Substitutions in a minibinder against a phage head-tail adaptor

The target is a phage head-tail adaptor from Eubacteriales, possibly a single domain of it: MISPFGQMYLRPGNLWTDFEVRRSVSRNENGFAVTEYVACGVLSGILAEASATDADRTRHRWNQEQHSLTHTLVIRGRADVQKGDQLIAQERGFLVLLCDDIGNLGASGLIYLEERNDIR

The starting minibinder is: SEEEEKEVLILIAVVIAEYFEDEDEEEAKEVLEEMKGKTLEEIKKILRELIKEYGLSKDEIIFYVKVYAPRVFKNIEEIRYYAKNAYKYLEALQ

A model of the two together, with the target as the first chain:
Amino acid sequence: MISPFGQMYLRPGNLWTDFEVRRSVSRNENGFAVTEYVACGVLSGILAEASATDADRTRHRWNQEQHSLTHTLVIRGRADVQKGDQLIAQERGFLVLLCDDIGNLGASGLIYLEERNDIR
Amino acid sequence: SEEEEKEVLILIAVVIAEYFEDEDEEEAKEVLEEMKGKTLEEIKKILRELIKEYGLSKDEIIFYVKVYAPRVFKNIEEIRYYAKNAYKYLEALQ
Repeated sequence: MISPFGQMYLRPGNLWTDFEVRRSVSRNENGFAVTEYVACGVLSGILAEASATDADRTRHRWNQEQHSLTHTLVIRGRADVQKGDQLIAQERGFLVLLCDDIGNLGASGLIYLEERNDIR
Repeated sequence: SEEEEKEVLILIAVVIAEYFEDEDEEEAKEVLEEMKGKTLEEIKKILRELIKEYGLSKDEIIFYVKVYAPRVFKNIEEIRYYAKNAYKYLEALQ
């Protein structure tokens, strides 16, 4: 078997990407909940494509919702970003699937993303 | 296990080659193949020397392990497992 590490390489360079963070806010409109996304911050990190999806595991948790891991974002330090937030980079939109601070040291964070055409 | 630790430390070696030594894909593959032929203790010695020579911080190495892992591993559980083990084995490296 060829090494599992031979699928893809990231090269150094200008991989840093800036994002606007948007978060859902629920409003009551004539007895109905209306979801609105509002800007709540900015974020920078290294955006990378992921090699596989994990959608089947997340479907069981979220009642018929299906999500595909398409990208990851690695940031320095800790960011006020949570599952369900949207990240916008220029004209590309991403749904935050999971935020992971492995080691809980706050040195860096790993954010799992799904790029979505319906997020602007 | 010793086989798991070896595999994880080889991952760290590839990350160092890719992100700190600016190795291209072919050179990184050569690093990988060279490390596979070594014992765990030989790999540890090489990594200690590389970290010292380049003044690499643990946090920077783990940052780029987190950048690299999603391209190699097929799902979130594997990514978290290897990122966590990279942190563990790098921290234990003395």

All structures and binding outcomes here are computational predictions, and none has been measured.

The first round makes E60D in the binder's fourth helix, where E60 forms a salt bridge with target R76. The modelled interaction is essentially unchanged, so the starting design remains the running best. The binder shifts, but D60 keeps the bridge, suggesting that either acidic side chain can serve.

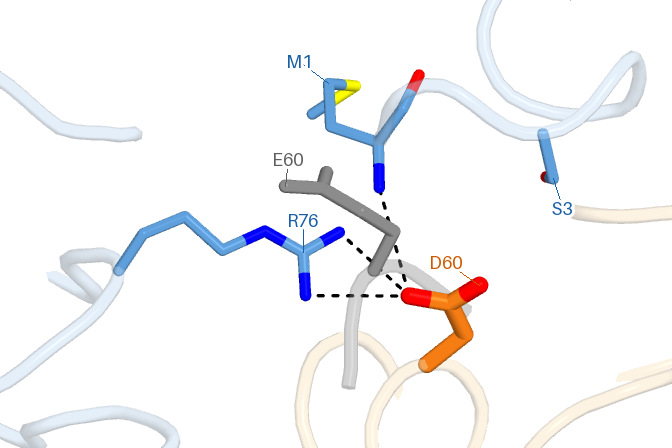
E60D near target M1, S3 and R76, with the old side chain in gray, the new one in orange and target residues in blue. These views use one predicted model apiece and draw its polar contacts as dashes; the discussion ignores those that don't recur across predictions.

Farther along that helix comes P70A. The proline rests against target T72, and its backbone hydrogen-bonds with that of target S51. The modelled interaction gets stronger, and P70A enters the running best. A70 only grazes target A48, E49, T72 and V74, but the binder resettles, with Y64 hydrogen-bonding to target R76 and F63 reaching target S108, while some fifth-helix contacts lapse. Alanine suits a helix better than proline does, so the benefit may lie in how the helix sits.

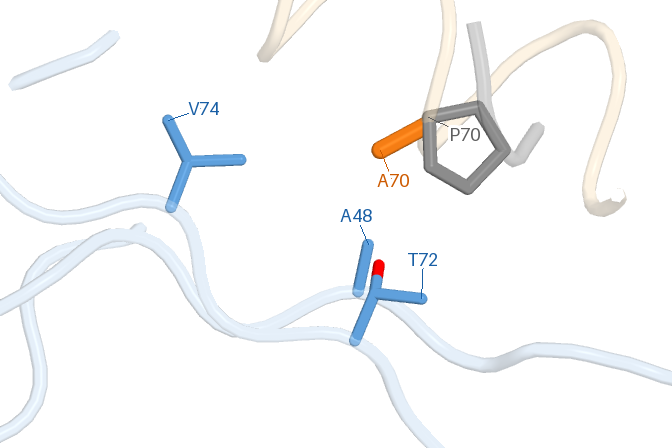
P70A with target A48, T72 and V74.

N75S alters a binder loop residue that just brushes target D56. The substitution makes no real difference to the modelled interaction and is set aside. Serine finds no lasting partner, and the asparagine's faint contact was probably contributing little.

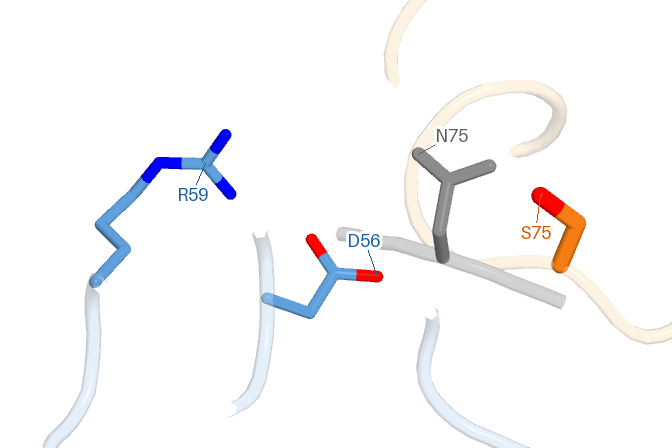
N75S with target D56 and R59.

In the fifth helix, I76V shortens a side chain lying against target W62 and Y112. The modelled interaction holds about level, and the running best keeps isoleucine. In a shifted position, V76 touches target L69 and Y112 and makes a backbone hydrogen bond with target S51. Either branched hydrophobic residue seems able to cover this patch.

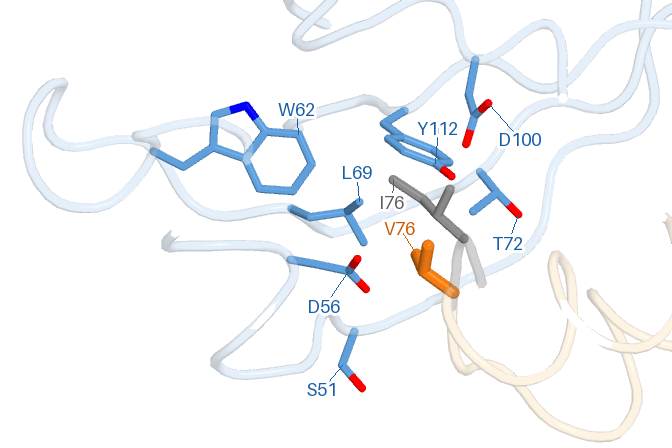
I76V with target residues including W62, L69 and Y112.

The next round tests E18N in the first helix, where the glutamate hydrogen-bonds to the backbone of target L10. This strengthens the modelled interaction, and the running best becomes E18N/P70A. N18 makes only glancing contact with target P12, while the binder moves and its L32 meets target Y9. A shorter, neutral side chain may fit more easily beside this largely nonpolar loop, though its own contacts do not explain the gain.

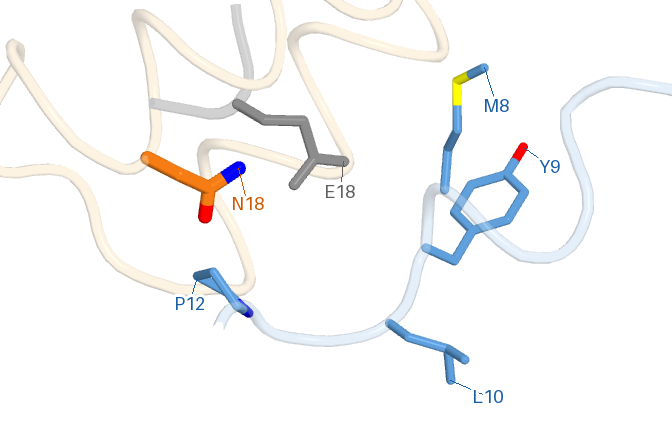
E18N with target M8, Y9, L10 and P12.

E3Q removes a charge near the binder's amino terminus, from a residue with no persistent partner on the target. The modelled interaction stays much the same, and E3 is retained. Glutamine is equally unengaged, and a new contact between binder R71 and target I46 brings no evident benefit.

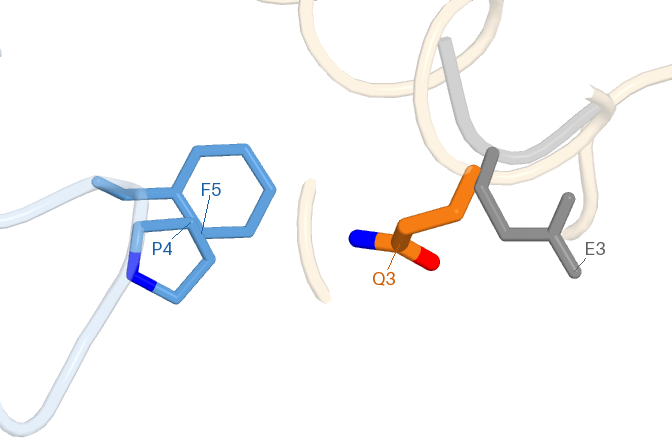
E3Q with target P4 and F5.

K74P falls in the loop after the fourth helix. The lysine lies against target E49 and shares a backbone hydrogen bond with target S51. With proline, the modelled interaction gets much weaker, so the substitution is dropped. P74 still hydrogen-bonds to target S51, but the contact with E49 is gone. Losing a positive charge beside that glutamate, or stiffening the loop, could account for the cost.

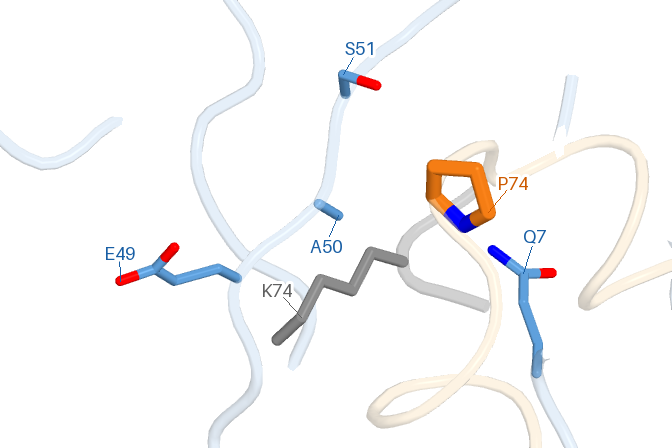
K74P with target Q7, E49, A50 and S51.

Its neighbor is changed by F73Q, which replaces an aromatic ring resting on target Q7. The modelled interaction weakens sharply, and the running best stands. Q73 hydrogen-bonds to the backbone of target S3, and binder L32 loses target Y9. The ring may help hold the end of the fourth helix in place, a job that a flexible polar group would do poorly.

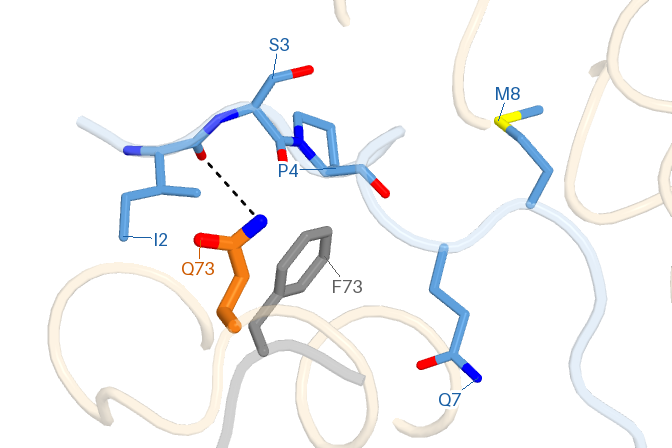
F73Q with target I2, S3, P4, Q7 and M8.

R71K exchanges one positive residue for another in the fourth helix. The arginine contacts target P12 and G13 and hydrogen-bonds to the backbone of target L47. The result is a stronger modelled interaction, making E18N/P70A/R71K the running best. K71 preserves the hydrogen bond and lies against target P12 and A48. Elsewhere, binder N18 bonds to the target P12 backbone, V14 meets target M8 and F63 meets target I46. The slimmer lysine plausibly lets the surrounding surfaces fit more closely.

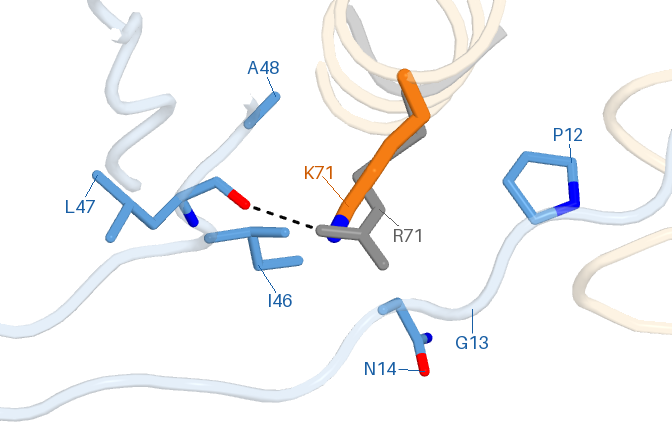
R71K with target P12, G13, N14, I46, L47 and A48.

Back in the first helix, Y19V replaces a tyrosine that leans on target N14. The modelled interaction gets weaker, and tyrosine stays. V19 touches target P12 instead, and as the binder moves, its E7, L11 and V14 lose contacts with target P4 and M8. The short valine may draw one end of the helix inward at the expense of the rest.

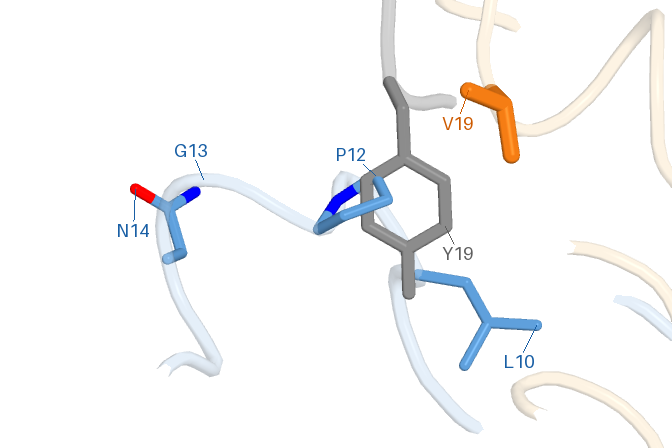
Y19V with target L10, P12, G13 and N14.

Y68Q concerns a fourth-helix tyrosine that hydrogen-bonds to the backbone of target M8 and L10 and sits against target P12. The substitution weakens the modelled interaction and is not kept. Q68 reproduces those contacts, yet binder N18 and V72 lose their hydrogen bonds to the same target loop. The rigid ring probably holds that loop in a shape its neighbors can use.

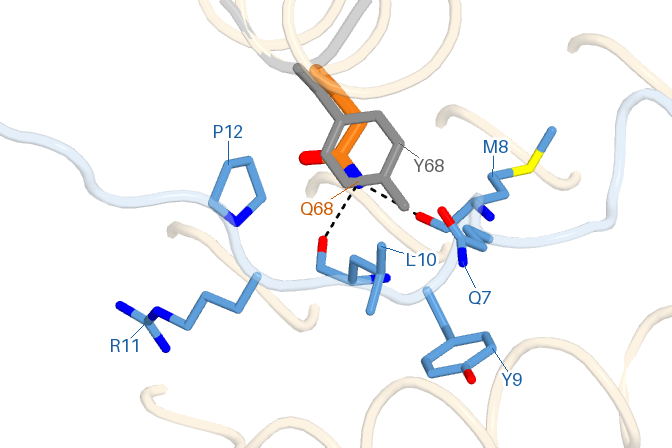
Y68Q with the target segment from Q7 to P12.

In the same helix, K66A trims a lysine that lies along target V74 and hydrogen-bonds to both the side chain and backbone of target S108. A far weaker modelled interaction follows, and K66 is retained. Alanine scarcely reaches target V74, I102 or S108, and the binder shifts. Lysine appears to do double duty, covering nonpolar surface with its stem and donating hydrogen bonds from its tip.

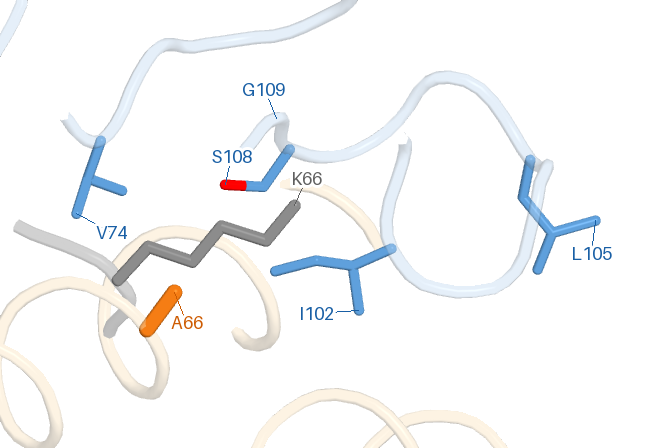
K66A with target V74, I102, L105, S108 and G109.

A83L enlarges a fifth-helix residue that lightly contacts target I102 and L105. The modelled interaction falls off steeply, leaving the running best as it was. Leucine does settle against target I102 and L110, but the binder is displaced, and its E7, I10 and L11 lose target P4, F5 and M8. The added bulk seems to act as a wedge, gaining local contact while loosening the first helix.

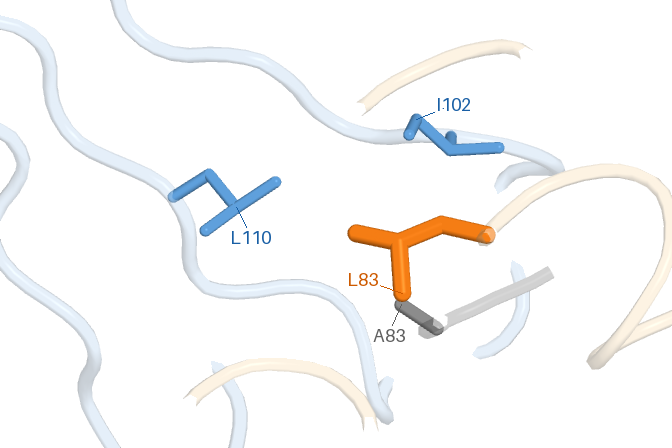
A83L with target I102 and L110.

F73L returns to the binder's phenylalanine, which in the present running best only skims target Q7. The modelled interaction is weaker, and the substitution is discarded. L73 reaches target P4, while binder E7, L11 and N18 lose contacts along the target's amino-terminal loop. Since both glutamine and leucine fall short, the ring's size and shape probably matter beyond hydrophobicity alone.

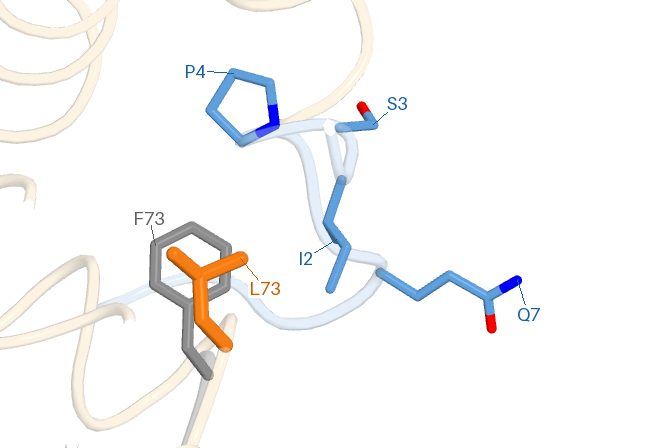
F73L with target I2, S3, P4 and Q7.

With K84N, the fifth helix exchanges a lysine lying across target I102 and L105. Here the modelled interaction weakens, so lysine remains. N84 makes only slight contact with target I102 and G103, and the binder changes position. Asparagine presumably lacks the long hydrocarbon stem needed to cover this nonpolar patch.

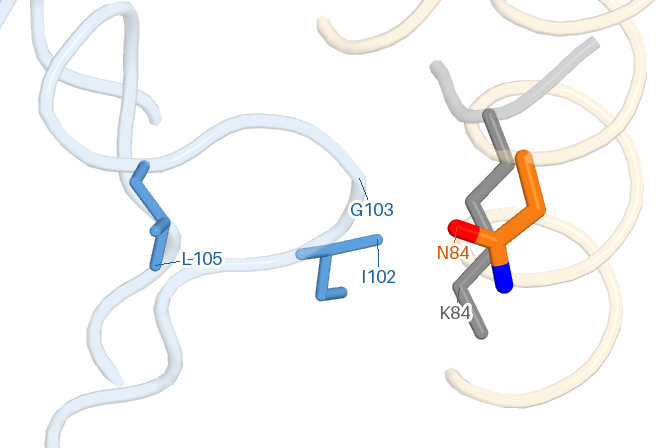
K84N with target I102, G103 and L105.

V72I adds a methyl group to a fourth-helix residue that nestles among target Q7, L10 and P12 and makes a backbone hydrogen bond to Q7. The modelled interaction loses strength, and the running best keeps valine. I72 touches the same residues without the hydrogen bond, and binder N18 loses its hold on target R11 and P12. The space appears too tight for the larger side chain.

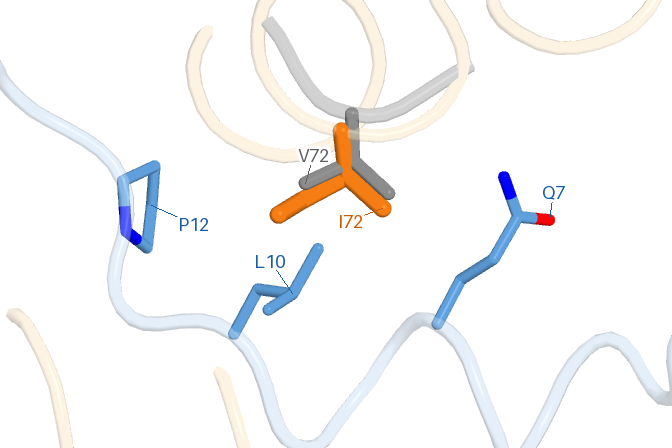
V72I with target Q7, L10 and P12.

D59K reverses the charge of a fourth-helix residue in marginal contact with target G106 and A107. It yields a weaker modelled interaction and is not carried forward. K59 merely grazes target A107, while binder N18 and A28 lose contacts with the distant amino-terminal loop. The local contacts offer no clear explanation.

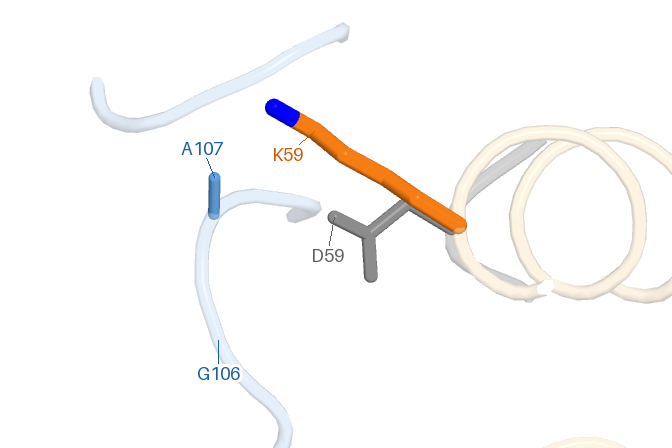
D59K with target G106 and A107.

In the second helix, A28V replaces an alanine tucked against target Y9 and R11. The modelled interaction gets weaker, so alanine stays. V28 has only a faint contact with target M8, and binder N18 and Y68 lose hydrogen bonds to the backbone of target P12 and L10, respectively. The branched side chain likely pushes the loop away.

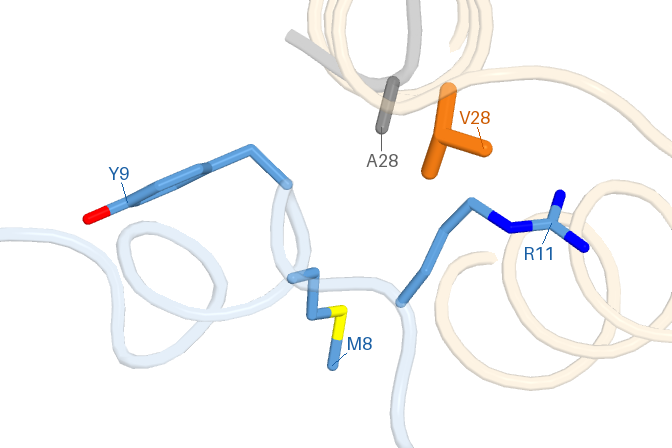
A28V with target M8, Y9 and R11.

The best design overall is E18N/P70A/R71K, with a confidently predicted interface and a modelled interaction much stronger than that of the starting design. Its sequence is: SEEEEKEVLILIAVVIANYFEDEDEEEAKEVLEEMKGKTLEEIKKILRELIKEYGLSKDEIIFYVKVYAAKVFKNIEEIRYYAKNAYKYLEALQ

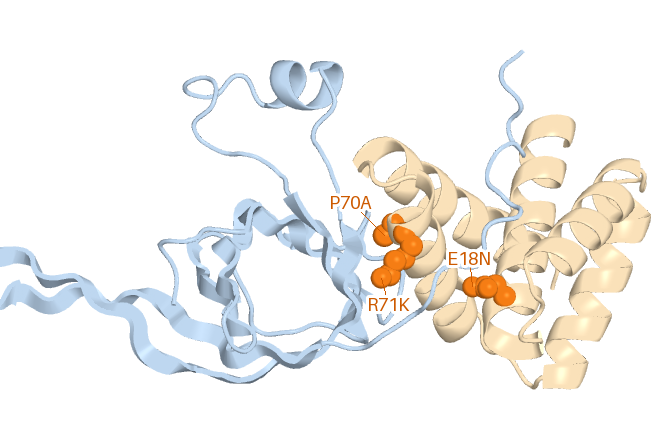
The final complex, with the target in pale blue, the binder in pale orange and the side chains that differ from the start as orange spheres.

The predictions favor a binder that grips the target's amino-terminal loop while covering the neighboring strands. Along the loop, hydrogen bonds to the target's backbone come from a neutral N18, an aromatic Y68 and a snug V72. Lysine is preferred to arginine at binder position 71, between target P12 and A48, and a small A28 and aromatic Y19 and F73 complete this side.

Over the strands, binder F63 and V67 cover target I46 and V74, although neither was varied, and alanine is preferred to proline at position 70. Long lysines are favored at binder position 66 for target V74 and S108, at 74 beside target E49 and S51, and at 84 for target I102 and L105. Binder position 76 accepts isoleucine or valine against target Y112, and position 60 accepts either acid.

The predictions argue against extra bulk at binder positions 28, 72 and 83, proline at 74, lysine at 59, and removal of the rings at 19, 68 and 73 or the long side chains at 66 and 84. A new local contact is best weighed against what the rest of the interface gives up, especially along the target's amino-terminal loop.